# Nanobody design review: Clostridial phage gp6-like head-tail connector protein

Target sequence: MNLYADYEYYTSTYKGNLAKEEFEKSIMKASAYVRRITFGRADDNMEMEEVKLAACSVCDLIANDEKVRSKHSGRAVTSENTDGYSVSYESGGNGETADDLLKRNIFDTLLLYLEPTRLLYMGVEL

Starting nanobody, numbered sequentially along the chain: EVQLVESGGGLVQPGGSLTLSCAASGFTVSKYAMAWYRQAPGKKRELVAGIYLFDITGYMDSVKGRFTISRDNAKNSVYLQMNSLRAEDTAVYYCARSKDDDLREDALDHWGQGTLVTVSS

Predicted structure:
């Protein structure tokens, strides 16, 4: 599977703040999201800035989510003592979980970068 | 047992409208990416519209602006509203489910039996 950004691009152009190991851990999953939503068209457009930026931005979302979960991994019942609107209860609000929120943010990010391109539209095979 | 049952196909004039329904059983439709595919005689099956989690939708270029995919979680159903129908829209329409966020044909694990749409004068 192709990776749509390398660490040099991530730090020098995207201006990302992940350490190299964190980036390398998350860029594979980020690239999978870009590949799926573009129906593989990203593989033929790896030089396109929108593809690279989408991969970098989704990489940040994945890596940050892992950091947040690691800080809270020892708390099955989280901070119910701190506030009443928190979604710490797994099924708070409209049934959205932490995984659902991450996926929503990923798709919003993919749309932000890729909607202006032809890569997101489901096309007839040409 | 996972089942998808399409309905709402029929004969319609060019410029007309149809609503296709896909009734799902054995799973909760809101937790899966869902797609409508179609197959015209002598042609390979093609993706028409998809709905990802959180109602993010996508359409093939030739139907964008004319077709709308939606879901109704209370009825556990997916719909395809088809407006401004053309002769080239004539096909058997299939509802399909993916267990991940991938709507490519080989990533779909359950398919309905199809419903025929014929657009003719």
């Amino acid at each position: 599977m192709n990776l749509y950004a390398d660490y040099e691009y991530y730090t020098s152009t995207y201006k990302g703040n992940l350490a190299k190991e964190e980036f390398e851990k998350s860029i594979m999953k980020a690239s999978a999201y870009v590949r799926r939503i573009t129906f593989g068209r990203a593989d033929d457009n790896m030089e396109m800035e929108e593809v690279k930026l989408a991969a970098c931005s989704v990489c940040d979302l994945i890596a940050n989510d892992e950091k947040v979960r690691s800080k809270h991994s020892g708390r099955a019942v989280t901070s119910e003592n701190t506030d009443g609107y928190s979604v710490s209860y797994e099924s708070g609000g409209n049934g959205e979980t932490a995984d659902d929120l991450l996926k929503r943010n990923i798709f919003d990010t993919l749309l932000l970068y890729l909607e202006p391109t032809r890569l997101l539209y489901m096309g007839v095979e040409l | 047992e996972v089942q998808l049952v399409e309905s709402g196909g029929g004969l319609v004039q060019p410029g007309g409208s149809l609503t296709l329904s896909c009734a799902a059983s054995g799973f909760t439709v809101s937790k899966y990416a869902m797609a409508w595919y179609r197959q015209a005689p002598g042609k390979k099956r093609e993706l028409v519209a998809g709905i990802y989690l959180f109602d993010i939708t996508g359409y093939m270029d030739s139907v964008k602006g004319r077709f709308t995919i939606s879901r109704d979680n209370a009825k556990n159903s997916v719909y395809l509203q088809m407006n401004s129908l053309r002769a080239e829209d004539t096909a058997v329409y299939y509802c399909a489910r993916s267990k991940d966020d991938d709507l490519r044909e080989d990533a779909l694990d359950h398919w309905g039996q199809g419903t025929l749409v014929t657009v003719s004068s």

All structures and binding effects here, however plausible, are computed rather than measured.

## CDR2 and CDR3 along the target's Phe107 helix

The first design is p.Ile56Met + p.Asp101Phe. In the starting binder, Ile56 rests against target Phe107 and Leu111, while Asp101 touches target Phe107 and forms a salt bridge with Lys103. With this pair, the binder is predicted to bind about as tightly as the start, which remains the incumbent.

The pose shifts: Met56 meets target Leu111 and Leu120, and Phe101 lies among target Tyr33, Lys103, Ile106, Phe107 and Leu110. The added nonpolar contact may offset the lost salt bridge.

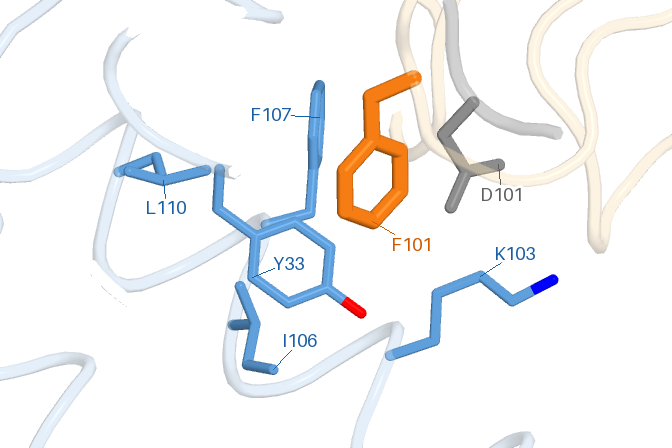
Binder p.Asp101Phe near target Tyr33, Lys103 and Phe107, with the old side chain gray, the new one orange and target residues blue. The close-ups each come from a single predicted structure, whose polar contacts are dashed; the text follows the consensus of the predictions, so the two can differ.

Next, p.Leu53Tyr changes a CDR2 leucine that only grazes target Lys103. From what the model says, it likely diminishes binding. No reliable pose emerges, so poor room for a rigid ring is only a possible explanation.

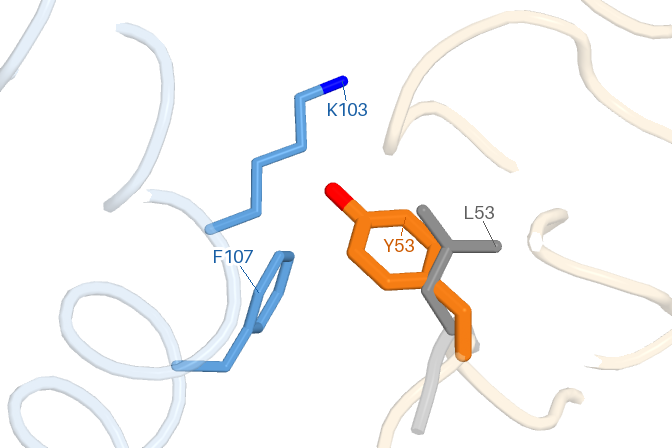
Binder p.Leu53Tyr beside target Lys103 and Phe107.

## Around the target's Phe39 and Met122 loops

The mutation p.Arg104Lys alters a CDR3 arginine that lies against target Phe39, close to the like charge of target Arg35. As modeled, it appears to impair binding. The complex is too uncertain to inspect, but lysine keeps the positive charge while giving up the flat guanidinium group, which may suit an aromatic neighbor.

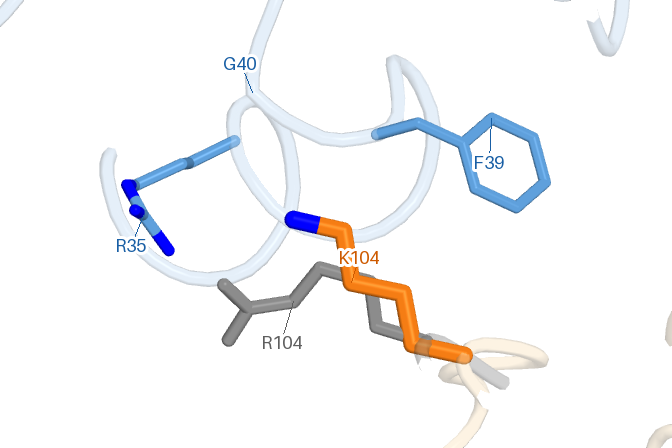
Binder p.Arg104Lys with target Arg35, Phe39 and Gly40.

In p.Gly50Asp, a charged side chain replaces a CDR2 glycine that scarcely reaches target Met122. Predicted affinity is diminished versus the incumbent. The binder cannot be placed with confidence, perhaps because a carboxylate is costly to bury near nonpolar residues.

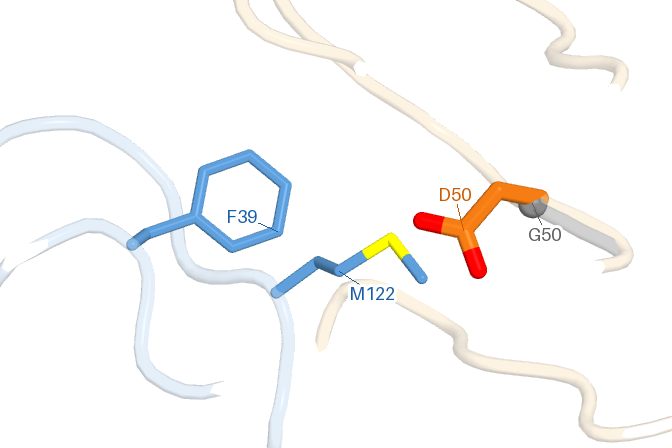
Binder p.Gly50Asp overlaid on the incumbent's pose, near target Phe39 and Met122.

The design p.Gly58Tyr + p.Leu103Met changes binder Gly58, which brushes target Met122, and binder Leu103, which leans on target Phe39. Incorporating both is expected to reduce affinity. No dependable structure results. Tyrosine may crowd the target loop, or methionine may fit Phe39 less well.

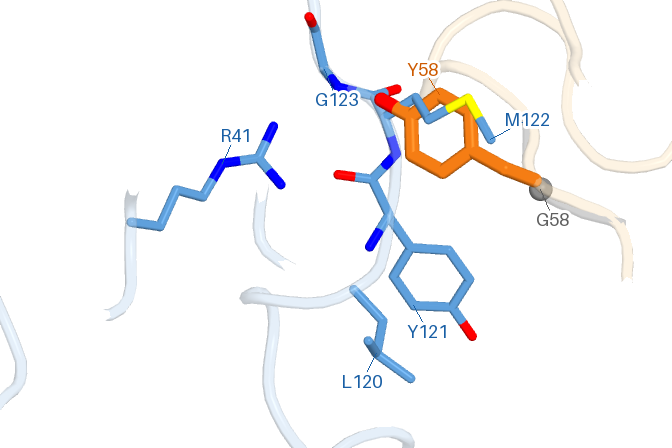
Binder p.Gly58Tyr overlaid on the incumbent's pose, by target Arg41 and Leu120 through Gly123.

With p.Leu53Phe + p.Arg104Tyr, rings replace binder Leu53, marginally in contact with target Lys103, and binder Arg104, beside target Arg35 and Phe39. This form is predicted to grip the target less tightly. Its pose is unresolved. The result echoes the earlier ring at position 53, although either mutation could be responsible.

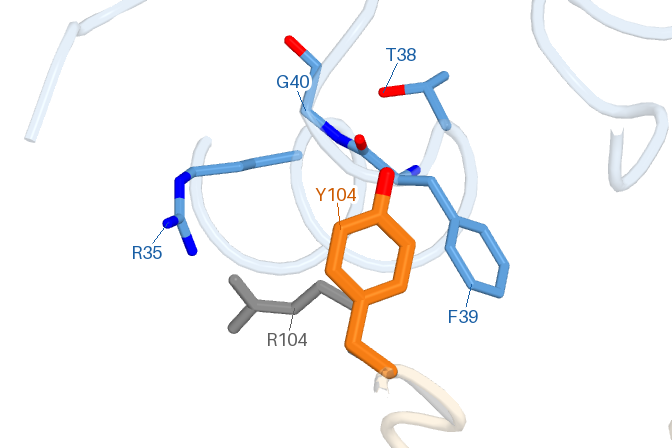
Binder p.Arg104Tyr overlaid on the incumbent's pose, near target Arg35, Thr38 and Phe39.

## The helical face and its flanking loops

The mutation p.Phe54Tyr adds a hydroxyl to a CDR2 ring that sits against target Asp100, Lys103 and Arg104. This binder is predicted to bind more loosely. There is no trustworthy pose, but the site may lack room or a well-placed partner for the hydroxyl.

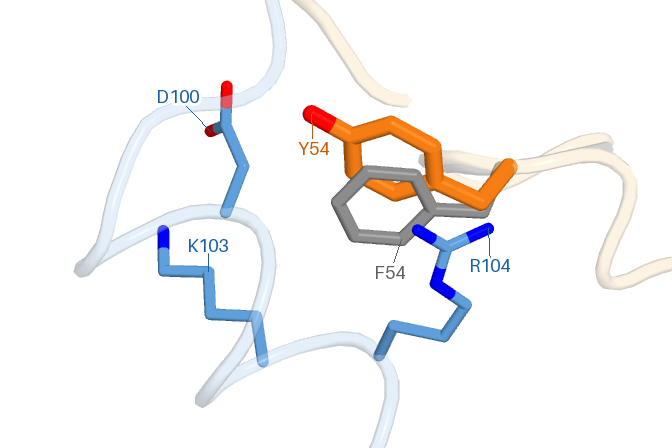
Binder p.Phe54Tyr overlaid on the incumbent's pose, with target Asp100, Lys103 and Arg104.

In p.Gly58Ala + p.Arg104Phe, the binder gives up the glycine skimming target Met122 and the arginine next to target Arg35 and Phe39. According to the model, the pair likely enhances binding, and this design becomes the incumbent.

Phe104 lies against both Arg35 and Phe39, while Ala58 only brushes target Leu120 and Tyr121. The pose shifts, bringing binder Tyr52 onto target Arg36, Ile56 onto target Ile37, and the Tyr59 backbone into a hydrogen bond with target Arg41. Binder Leu47 and Phe54 lose target Met122 and Lys103, respectively. Trading charge repulsion for aromatic packing is a plausible cause, but neither mutation is tested alone.

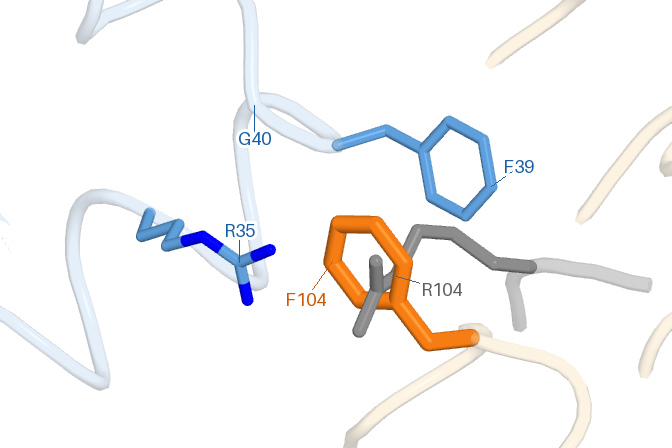
Binder p.Arg104Phe with target Arg35, Phe39 and Gly40.

Next, p.Ile56Tyr enlarges a binder residue now touching target Ile37, Phe107 and Leu111. In the model, it appears to leave binding about the same, so Ile56 stays.

Tyr56 keeps the latter two contacts and hydrogen-bonds to target Asp108, and binder Phe54 regains target Lys103. However, binder Tyr52 loses its packing against target Arg36 and Ile37, and binder Leu53 leaves Phe107. The gains and losses may cancel.

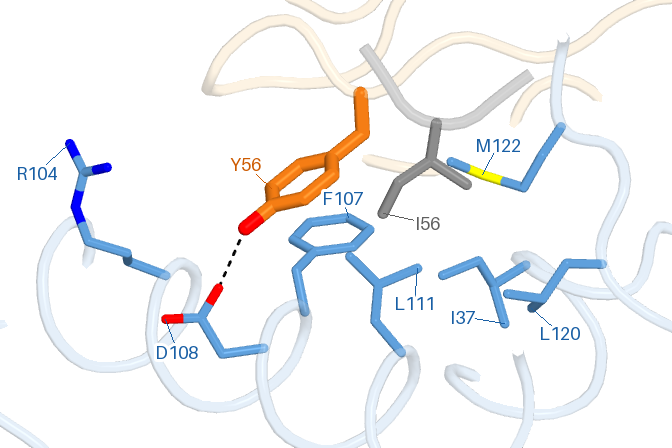
Binder p.Ile56Tyr among target Ile37, Phe107, Asp108 and Leu111.

The design p.Tyr59Met + p.Phe104Tyr changes two binder rings. Tyr59 touches target Gly123 and bonds through its backbone to target Arg41, while Phe104 covers target Arg35 and Phe39. Computed affinity is greatly diminished versus the incumbent. No convincing pose is found. Both designs carrying Tyr104 lose ground, which casts suspicion on its hydroxyl, but each includes a second mutation.

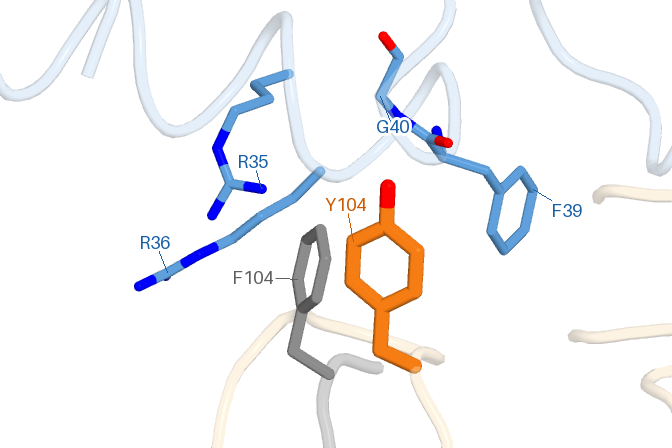
Binder p.Phe104Tyr near target Arg35, Arg36 and Phe39.

## CDR2 between target Ile37 and Phe107

The pair p.Tyr52Asp + p.Phe54Glu puts two acids into CDR2. Binder Tyr52 contacts target Arg36, Ile37 and Phe107 and hydrogen-bonds to the Arg36 backbone, while binder Phe54 meets target Arg104 and Phe107. Incorporating the pair is predicted to reduce affinity sharply. The model settles on no clear arrangement. Nearby positive charges probably cannot repay the loss of two packed rings.

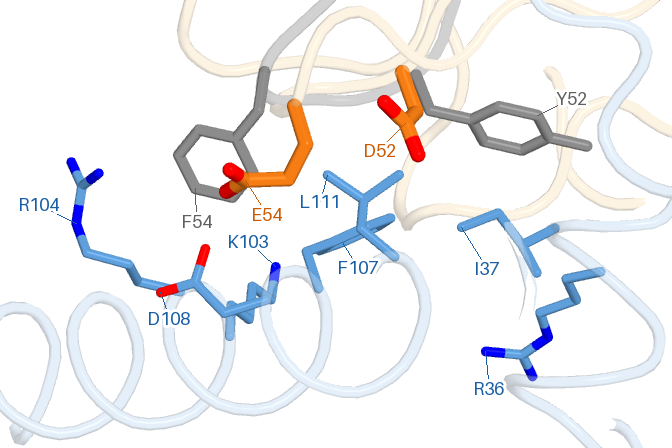
Binder p.Tyr52Asp + p.Phe54Glu overlaid on the incumbent's pose, with target Arg36, Ile37, Arg104 and Phe107.

The mutation p.Tyr52Phe removes just the hydroxyl from the binder residue bonded to the backbone of target Arg36. This form is predicted to grip the target more tightly and becomes the incumbent.

Phe52 still touches target Arg36, Ile37 and Phe107, and binder Phe54 picks up target Lys103. The ring seems to matter more than the hydrogen bond, which may not cover the cost of stripping water from the hydroxyl.

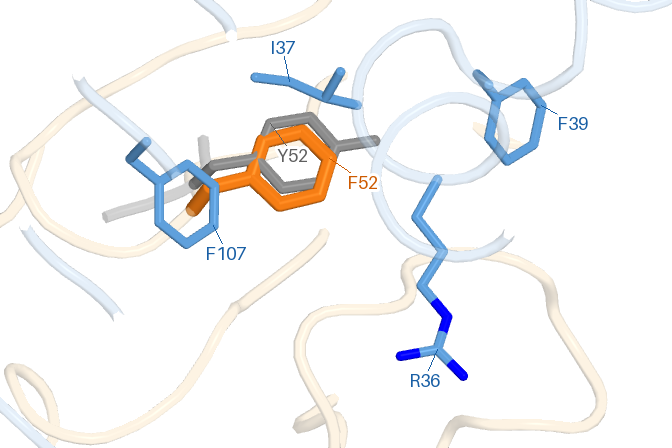
Binder p.Tyr52Phe among target Arg36, Ile37, Phe39 and Phe107.

The design p.Phe54Tyr + p.Ile56Met alters binder Phe54, against target Lys103, Arg104 and Phe107, and binder Ile56, against target Ile37, Phe107 and Leu111. The resulting binder is predicted to bind far more loosely. Its contacts cannot be assigned reliably. Tyr54 is the likelier cause, since it is also unfavorable alone, though Met56 may contribute.

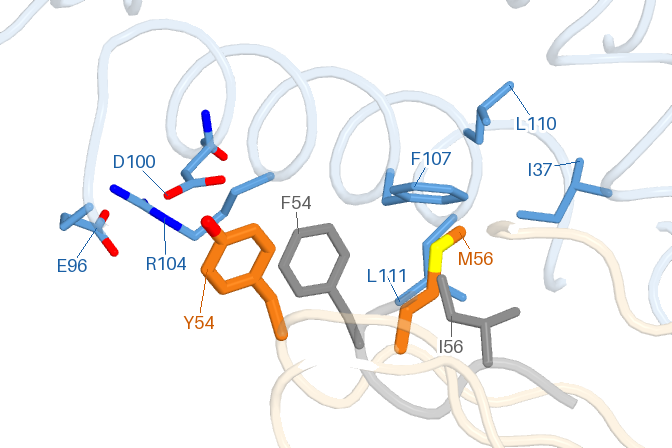
Binder p.Phe54Tyr + p.Ile56Met near target Ile37, Arg104, Phe107 and Leu111.

## Contacts with target Lys103 and the loops

In p.Leu53Pro + p.Phe104Glu, the binder changes a leucine resting on target Phe107 and the ring against target Arg35 and Phe39. From what the model says, the pair likely diminishes binding by a wide margin.

Pro53 touches target Lys103 and Phe107, but Glu104 holds no stable contact, despite carrying the opposite charge to Arg35. Lost aromatic packing is a reasonable explanation, and proline may also strain CDR2.

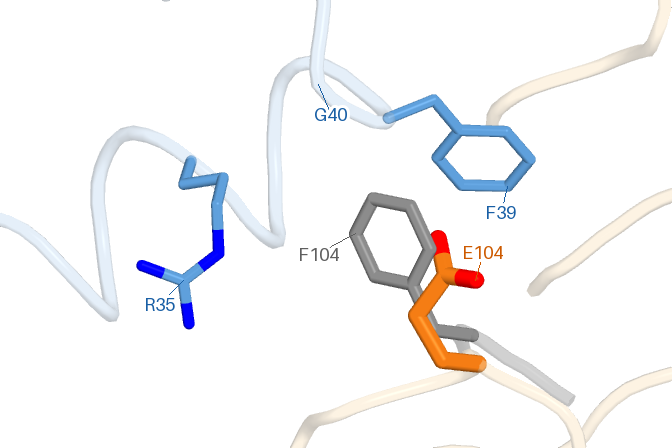
Binder p.Phe104Glu with target Arg35, Phe39 and Gly40.

The pair p.Phe52Tyr + p.Tyr59Val changes binder Phe52, against target Arg36, Ile37 and Phe107, and binder Tyr59, which contacts target Arg41 and Gly123. As modeled, it appears to enhance binding, and both mutations pass into the incumbent.

Tyr52 recovers its hydrogen bond to the Arg36 backbone. Val59 keeps Gly123 and forms a backbone-to-backbone hydrogen bond with target Tyr121, which binder Met60 now touches. Binder Thr57 and Asp61 lose hydrogen bonds to Gly123 and Tyr121, respectively. Only Val59 separates this design from the earlier, lower-ranked p.Gly58Ala + p.Arg104Phe incumbent, so it likely drives the gain. Its beta branching may favor an extended backbone that pairs with the target loop.

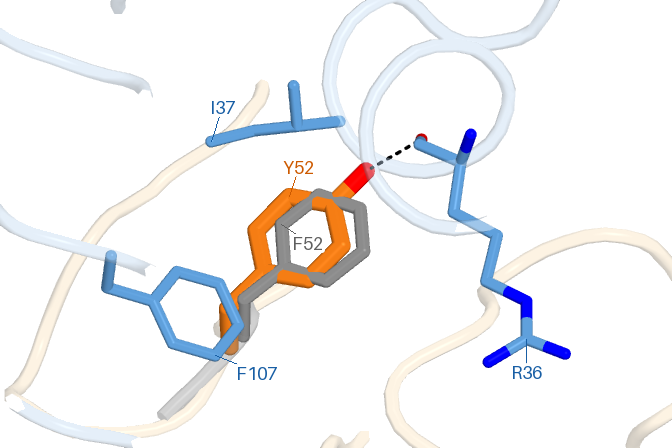
Binder p.Phe52Tyr beside target Arg36, Ile37 and Phe107.

The mutation p.Asp101Gly removes the CDR3 side chain that forms a salt bridge with target Lys103 and touches target Phe107. Predicted affinity falls far below the incumbent's. No firm pose remains. Unlike phenylalanine at this position, glycine offers no packing in exchange for the charge, and it may also loosen the loop.

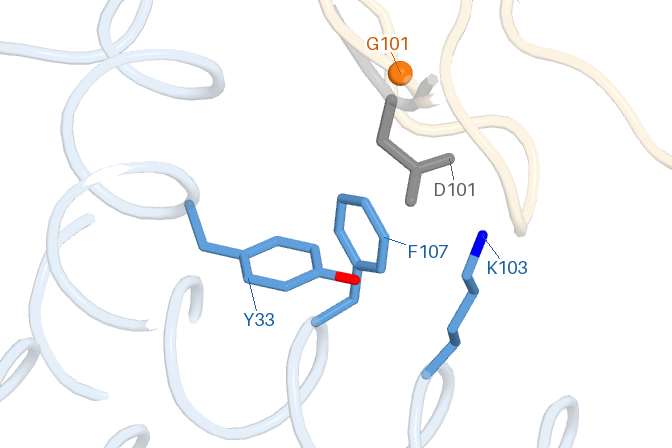
Binder p.Asp101Gly overlaid on the incumbent's pose, near target Tyr33, Lys103 and Phe107.

## The whole interface

The best design overall is p.Gly58Ala + p.Tyr59Val + p.Arg104Phe. It is predicted to bind far better than the start, with a confidently modeled interface.

Final sequence: EVQLVESGGGLVQPGGSLTLSCAASGFTVSKYAMAWYRQAPGKKRELVAGIYLFDITAVMDSVKGRFTISRDNAKNSVYLQMNSLRAEDTAVYYCARSKDDDLFEDALDHWGQGTLVTVSS

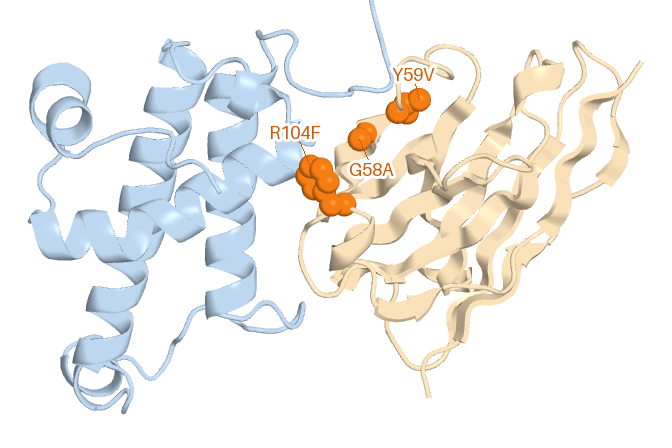
The final complex, with the target pale blue, the binder pale orange and side chains that differ from the start as orange spheres.

The predictions favor nonpolar CDR2 packing around target Phe107: a ring at binder position 52, leucine at 53, phenylalanine at 54 and isoleucine at 56, where tyrosine is tolerated. Phe52 outranks Tyr52 in the one direct comparison but is untested with Val59. Along target Tyr121 to Gly123, they favor valine at binder position 59 and accept a small residue at 58.

In CDR3, the favored arrangement places binder Leu103 and Phe104 on target Phe39, though the benefit of Phe104 is not separated from that of Ala58. Binder position 101 appears to need either aspartate's salt bridge to target Lys103 or substantial replacement packing. Binder Lys31, Asp61 and Asp102 form further modeled salt bridges with target Asp100, Arg41 and Arg36, respectively, but are never varied.

The predictions disfavor binder Asp50, Tyr53, Tyr54, Gly101 and Lys104 individually. On evidence from pairs only, they also discourage acids at 52, 54 and 104, and tyrosine at 58 or 104.